Substitutions in a minibinder against bacterial 4-carboxymuconolactone decarboxylase

Target, 4-carboxymuconolactone decarboxylase: MTVKQTAGRDNLGKLAPQFAALNDDVLFGEVWARESTLSLHDRSMITIACLMTSGDFPQLKAHFKMGKDHGISKDEAVEIVTHLAFYAGWPKAWSAMALIKEVYGE

Starting binder: DLEERQIRRFFEDADEVVDEMRREAERTGDEEVEEAYEQAARALQSARNLKRQSPDLMYMSLQRYRLKINRAADRVEEVLAR

The predicted pose of the binder on its target:
């Protein structure tokens, strides 16, 4: 008995049913479920780092929202972006700060 | 609309899972199964209250609530496998 993620199925189930199932059942249902190995907070931190570096800003916004629910404070989010500016580049860091303002306010 | 659909599907699945846990608690009378059911029922009620208060916050919390309920369901299945 399992409560399933449905974001993949709801968005892409018609076009890409297997991709949607992998997203919902494997990524979120298996990888993210291993909380004892790596917490939701820490998983969100590394996911944010990856998406900022690659410049995937729509997904970055979604993961700032999830990260907030997973315990990433506004100060932590700002510190993450400040740190990564020196590895991922200033323009991407500016874009990420704008998303923090949208998600956390201010 | 997609966010509302995901919230609705979460509650549909969660209601079914928690109801199945309730039936197993009634069938077995097992204290560990009853405790797991009560934990899941409390999480589901908290999610309902959050949805009434703020659908946006409910949407942001879906993964956390899903994992809470599934952890309790895993405990039930573990006990039943003994």

Every structure and binding outcome described here was predicted by computation, not measured.

The first variant of the starting binder, Q6H+R64V, was a far poorer predicted binder and could not be placed reliably on the target. Binder Q6, on helix 1, had rested against target A7 and D10, while R64, on helix 3, had formed a salt bridge with target D69. Valine cannot pair charges, but either substitution could have been responsible.

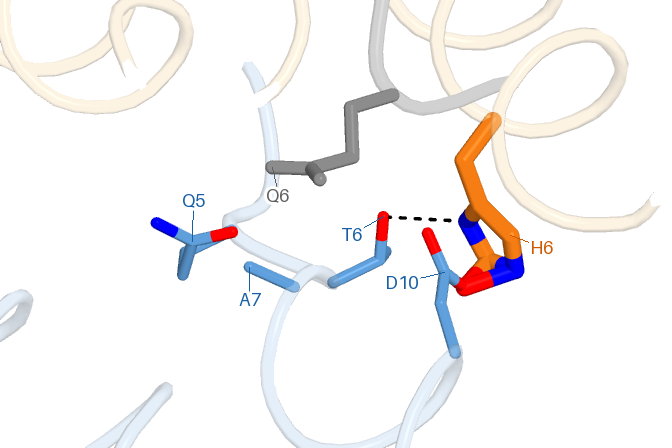
Q6H beside target Q5, T6, A7 and D10, with the old side chain gray, the new one orange and target residues blue. In every panel, a dashed line is a polar contact in that particular model; the text follows the consensus of the predictions, so the two can differ.

R9A+E20L+R66L greatly underperformed in silico, with no dependable binding arrangement. Binder R9 had made a salt bridge to target D10, E20 had contacted target M1, and R66 had lain along target V3 to Q5, hydrogen bonding to Q5 and the K4 backbone. Alanine and leucine side chains can supply none of those polar bonds.

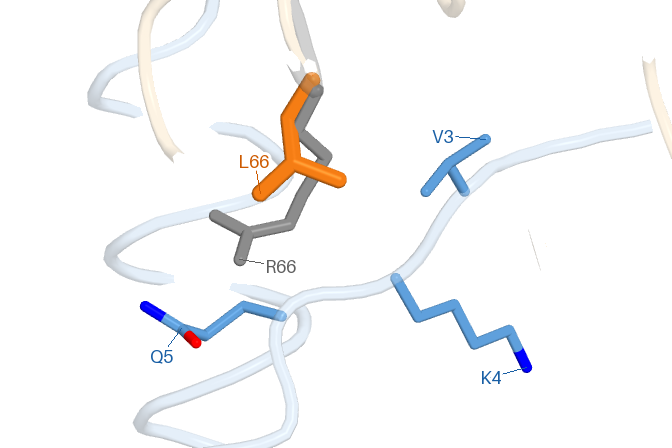
R66L overlaid on the earlier pose, near target V3, K4 and Q5.

With E20A+L67V, predicted binding was much weaker and the binder's position uncertain. Both side chains became shorter, one facing target M1 and the other target A33, E35 and L40. Their separate effects could not be told apart.

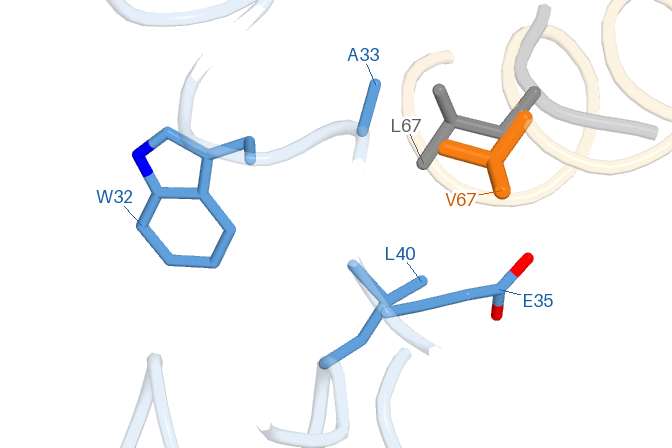
L67V near target W32, A33, E35 and L40.

Q6S+Q63H+Y65F+L67V was far less likely to bind, by the model, and yielded no credible complex. Binder Q63 had hydrogen bonded to the backbone of target F28 and leaned on target M66, whereas Y65 had no consistent partner. With positions 6 and 67 also changing, no single cause emerged. The starting design remained the template.

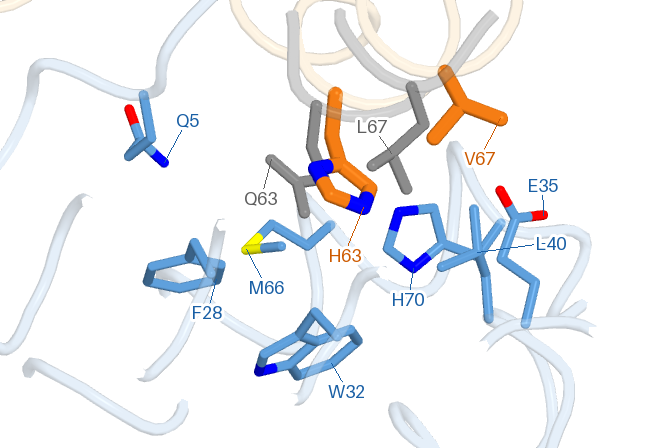
Q63H and L67V near target F28, W32, E35, L40, M66 and H70.

L2V+Q6S improved predicted binding and became the template. Binder V2 kept the leucine's contacts with target D10 and N11. S6 gave up the glutamine's packing against target A7 and D10 and instead hydrogen bonded to D10 through both side chain and backbone. A small hydroxyl suits a nearby carboxylate, which may explain the gain, although the substitutions were not separated.

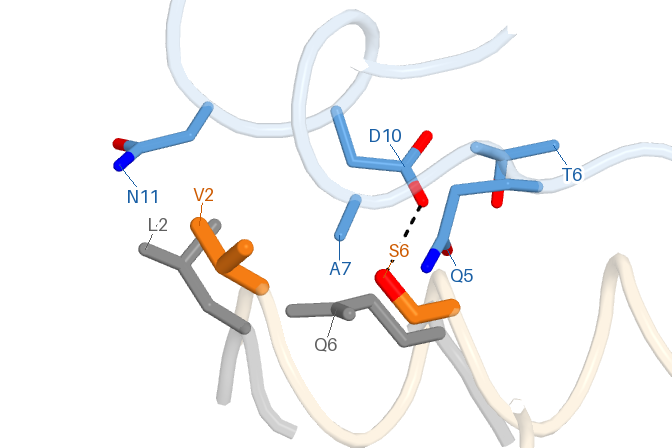
Q6S and L2V near target T6, A7, D10 and N11.

Predicted binding was essentially unchanged by Q63H+K68E, which was not kept. Binder H63 traded the hydrogen bond to the target F28 backbone for one to target H70 and added contact with target W32. Binder position 68 had no steady partner with either charge. Elsewhere, binder R66 picked up the F28 backbone and S6 lost its backbone bond to target D10, so gains and losses may have cancelled.

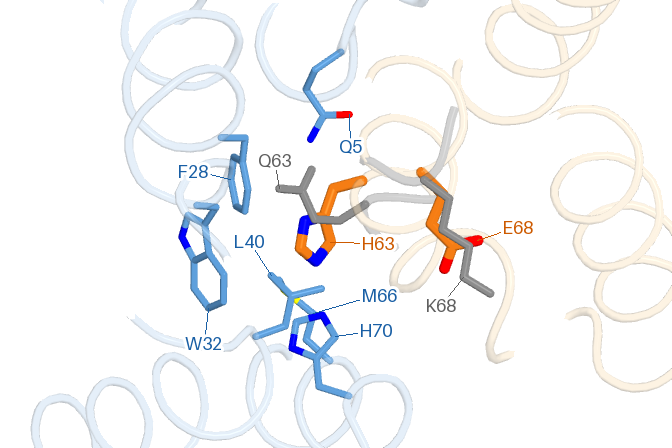
Q63H and K68E, with target F28, W32, M66 and H70.

D13S+M60D was a better predicted binder and was carried forward. Binder S13 only grazed target T2 to K4, where the aspartate had packed against V3, and D60 lay against target K65 as methionine had. An acid beside that lysine is plausibly favorable, but no salt bridge appeared, and binder S6 and S61 lost hydrogen bonds. The contacts did not readily explain the improvement.

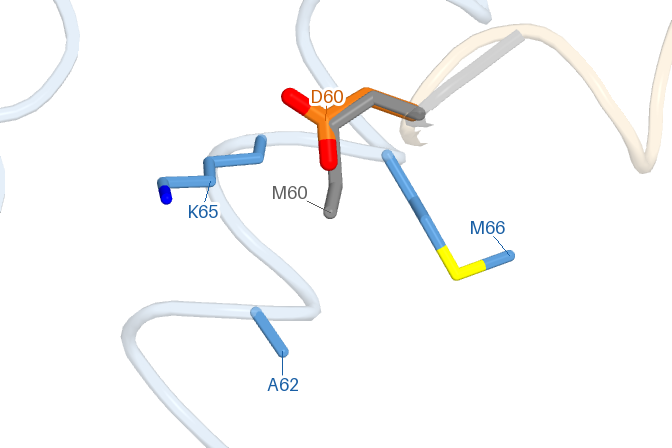
M60D near target A62, K65 and M66.

Q63H+L67V+D74A performed about as well as the template in silico and was set aside. Binder H63 again bonded to target H70, V67 retained only target L40 among the leucine's partners, and position 74 had no regular contact. Binder S13 and R66 gained hydrogen bonds to the target K4 backbone, perhaps offsetting the lost packing. Shortening L67 was evidently tolerable here.

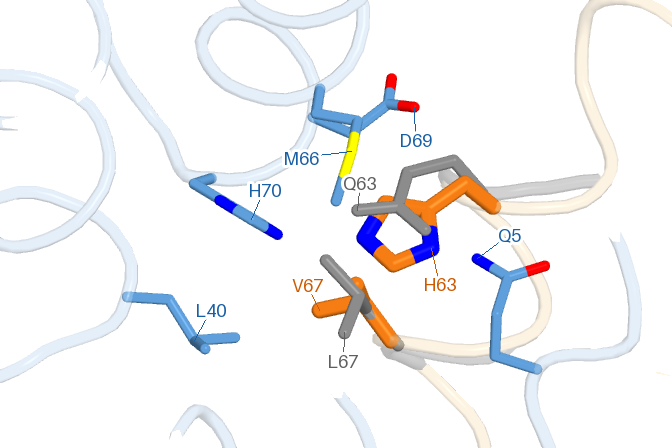
Q63H and L67V near target L40, M66, D69 and H70, with the old binder overlaid on the new pose.

R5Q+R9Q+R71Q+A73Q sharply reduced predicted binding and left the complex ill defined. Binder R5 had hydrogen bonded to the backbone of target D10, and R9 and R71 had formed salt bridges with target D10 and E35. Neutral glutamine probably served these acidic sites less well, and it also added bulk at position 73, against target M1.

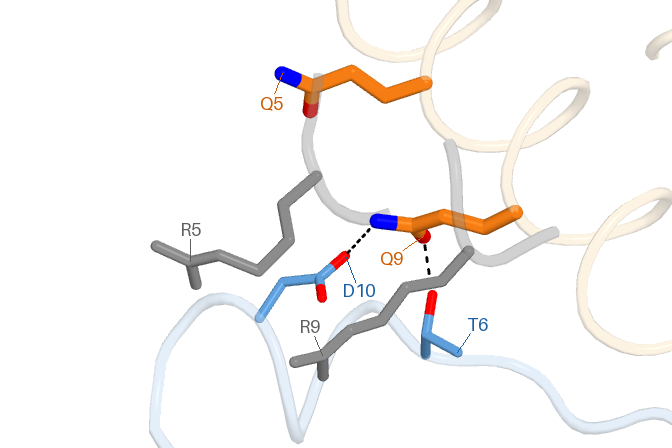
R9Q and R5Q near target T6 and D10.

For Q63R+R64H+N70Y+V76W, the model found binding far less likely and settled on no reliable placement. The substitutions altered the binder's links to target F28 and D69 and replaced N70, which had hydrogen bonded to the target V3 backbone. Large rings at positions 70 and 76 may have crowded the target's N-terminal segment.

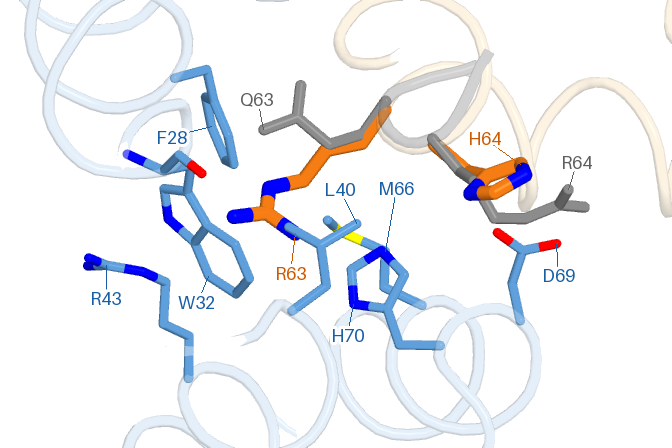
Q63R and R64H overlaid on the earlier pose, near target F28, L40, M66, D69 and H70.

D19E+Q63H left predicted binding about level, and the template stood. Binder position 19 had no stable target contact before or after. H63 once more exchanged target F28 for H70, and binder D60 formed a salt bridge with target K65 while R64 lost touch with target L40. The histidine seemed to rearrange contacts without a net benefit.

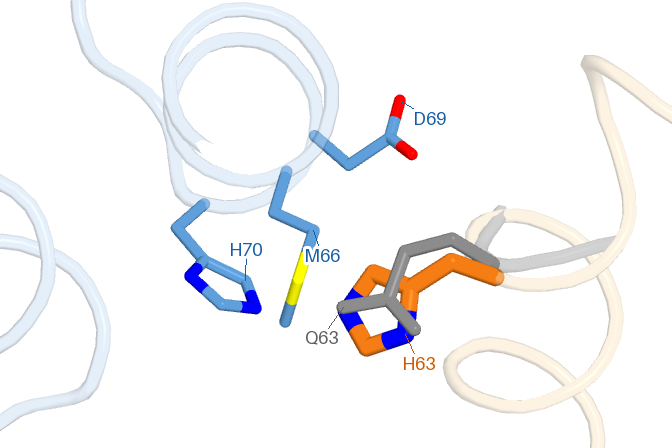
Q63H near target M66, D69 and H70, with the old binder overlaid on the new pose.

R9L+S61G+I69L was a much poorer predicted binder, with no trustworthy docked structure. Leucine at binder position 9 could not keep the salt bridge to target D10, making this another setback involving that arginine. However, glycine may also have loosened helix 3, and I69L reshaped a side chain resting on target V3.

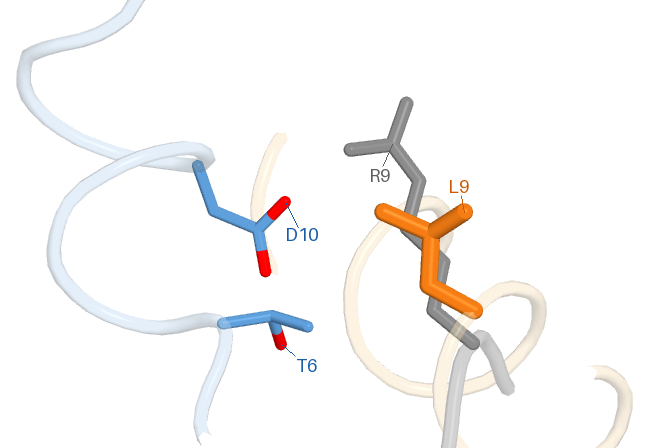
R9L near target T6 and D10.

Predicted binding was far weaker with D60W+N70M, although this complex could still be modelled. Binder W60 spread across target A62, K65 and M66. M70 still lay against target T2 and V3 but lacked the asparagine's hydrogen bond to the V3 backbone, and binder E77 lost hold of target M1. Extra hydrophobic contact apparently could not make up for a looser grip on the target's N-terminus.

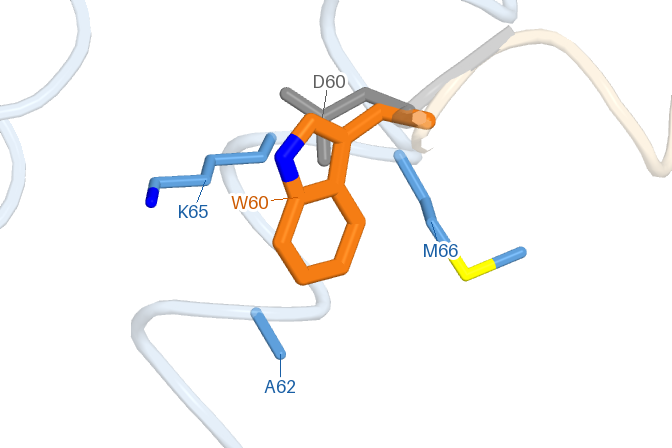
D60W near target A62, K65 and M66.

S6Y+A14I+Q63Y underperformed heavily in silico, and its position was unresolved. All the new side chains were larger. They replaced binder S6, the hydrogen-bond partner of target D10; A14, which sat against target V3; and Q63, beside target F28 and M66. Crowding was a plausible cause at any of these sites.

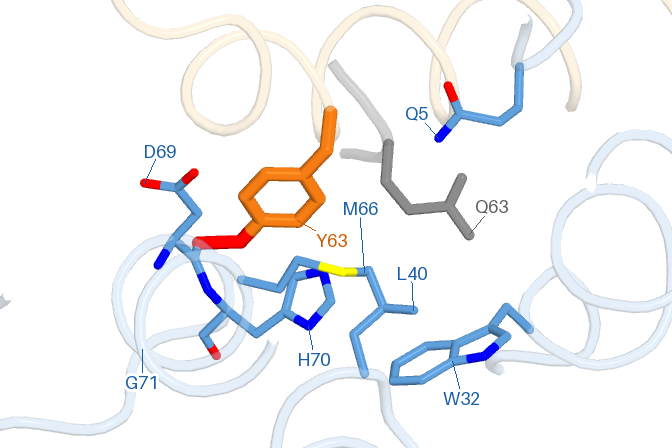
Q63Y near target W32, L40, M66, D69 and H70.

A14R+S61Q also reduced predicted binding greatly, giving no convincing complex. Binder S61 had only brushed target D69, while A14 lay directly against target V3. A long, charged arginine is a poor match for that nonpolar contact. Together with the preceding variant, this suggested limited room at position 14, without isolating it.

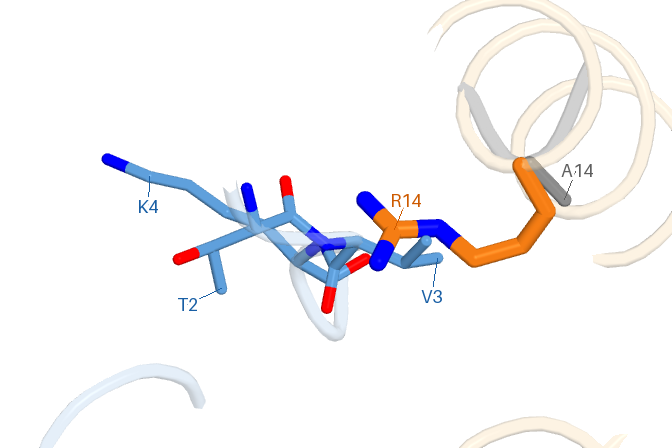
A14R overlaid on the earlier pose, near target T2, V3 and K4.

S61N+L62A+Q63H outperformed the template in silico and replaced it. Binder H63 left target F28, bonded to H70 and lay against M66 and D69. Neither N61 nor A62 contacted the target consistently. On helix 1, binder S13 gained a hydrogen bond to the target K4 backbone, and S6 and R9 added packing. Because Q63H had brought no gain in earlier combinations, its neighbors may have helped indirectly by adjusting how the helices sat.

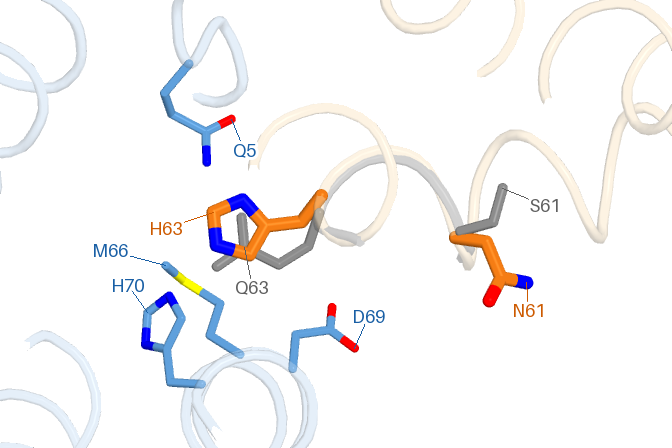
Q63H and S61N near target M66, D69 and H70, with the old binder overlaid on the new pose.

With D1S+A43L+R64A+L67V, predicted binding was stronger, and this variant became the template. Binder R64 had paired with target D69 but also sat near the like charge of target K68. A64 removed that repulsion and lay against D69, hydrogen bonding through its backbone. V67 touched target L40, D69 and H70 only lightly, binder positions 1 and 43 had no steady contacts, and binder R71 lost its salt bridge to target E35. Neither salt bridge was therefore essential. Since variants with valine or histidine at 64 had fared badly, alanine's small size may have mattered more than charge removal.

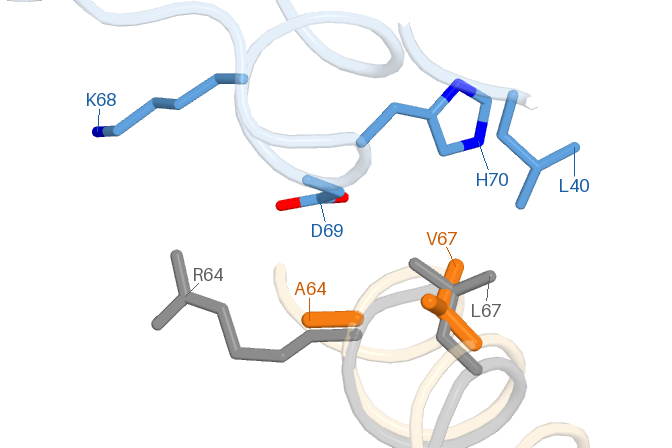
L67V and R64A near target L40, K68, D69 and H70.

R9D+A64H+R66W was far less likely to bind, according to the model, which could not position it with confidence. Binder D9 put an acid where arginine had paired with target D10, inviting repulsion. H64 added bulk beside target D69, and W66 replaced the arginine bonded to the target K4 backbone. Each was a plausible liability.

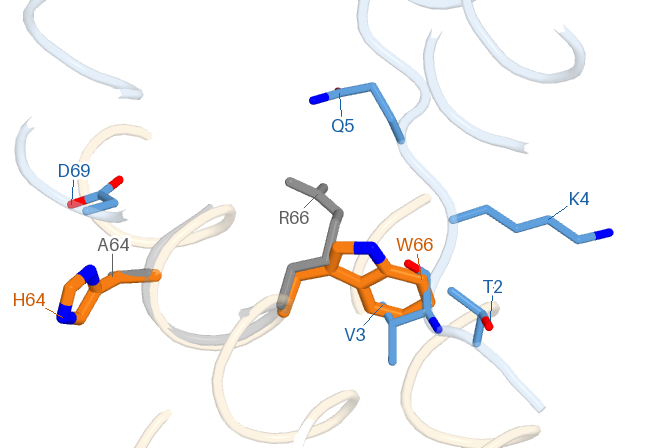
A64H and R66W overlaid on the earlier pose, near target V3, K4, Q5 and D69.

R9Q+S13L+E20V+N70V gave much weaker predicted binding and no dependable structure for the complex. It removed the charge facing target D10, changed the contact with target M1, and put nonpolar side chains in place of binder S13 and N70, which had hydrogen bonded to the backbone of target K4 and V3. An extended peptide exposes polar backbone groups, and these probably lost their partners.

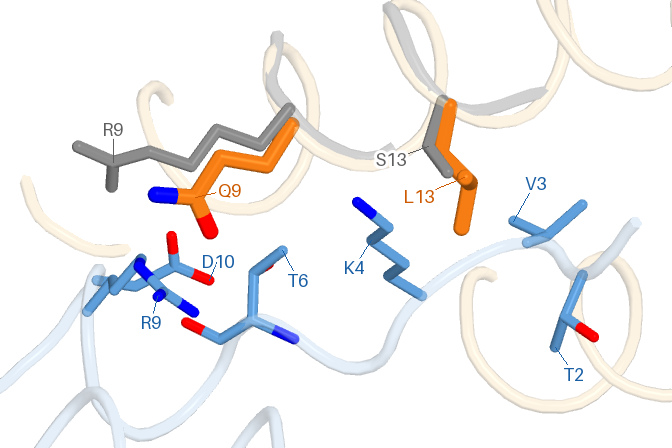
R9Q and S13L overlaid on the earlier pose, near target V3, K4, T6, R9 and D10.

The best design overall carried D1S+L2V+Q6S+D13S+A43L+M60D+S61N+L62A+Q63H+R64A+L67V. It was a far better predicted binder than the start, with a confidently modelled interface.

Final binder: SVEERSIRRFFESADEVVDEMRREAERTGDEEVEEAYEQAARLLQSARNLKRQSPDLMYDNAHAYRVKINRAADRVEEVLAR

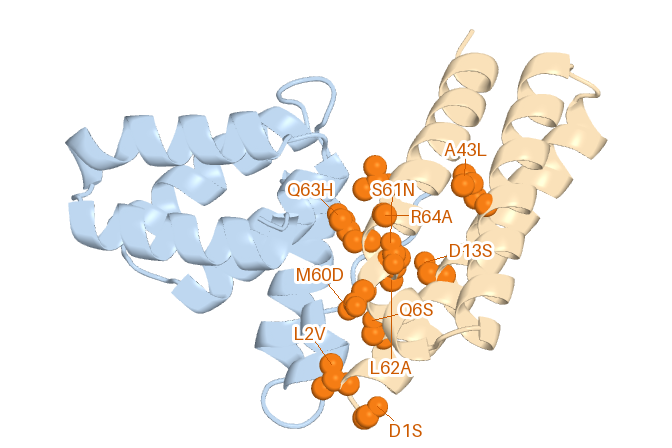
The final complex, with the target pale blue, the binder pale orange and side chains differing from the start as orange spheres.

Taken together, the predictions favor a binder that holds the target's N-terminal segment, M1 to Q5, between helices 1 and 3. Binder F10, A14, V17 and I69 supplied nonpolar packing around target V3, and V17, E20, M21 and A73 surrounded target M1. Polar side chains satisfied the segment's backbone, with binder S13 and R66 bonding to K4, N70 to V3 and E77 to M1. At target D10, the predictions favor arginines at binder positions 5 and 9, a small hydroxyl at 6 and a compact hydrophobic residue at 2. At target M66, D69 and H70, they favor a hydrogen-bonding residue at 63, either glutamine or histidine, and accommodate a small alanine at 64.

The predictions disfavor replacing binder R9, E20, R66 or N70, enlarging A14, or adding large aromatic side chains at the interface. Every such variant was a much poorer predicted binder, though each carried other substitutions too, so these are patterns rather than isolated effects.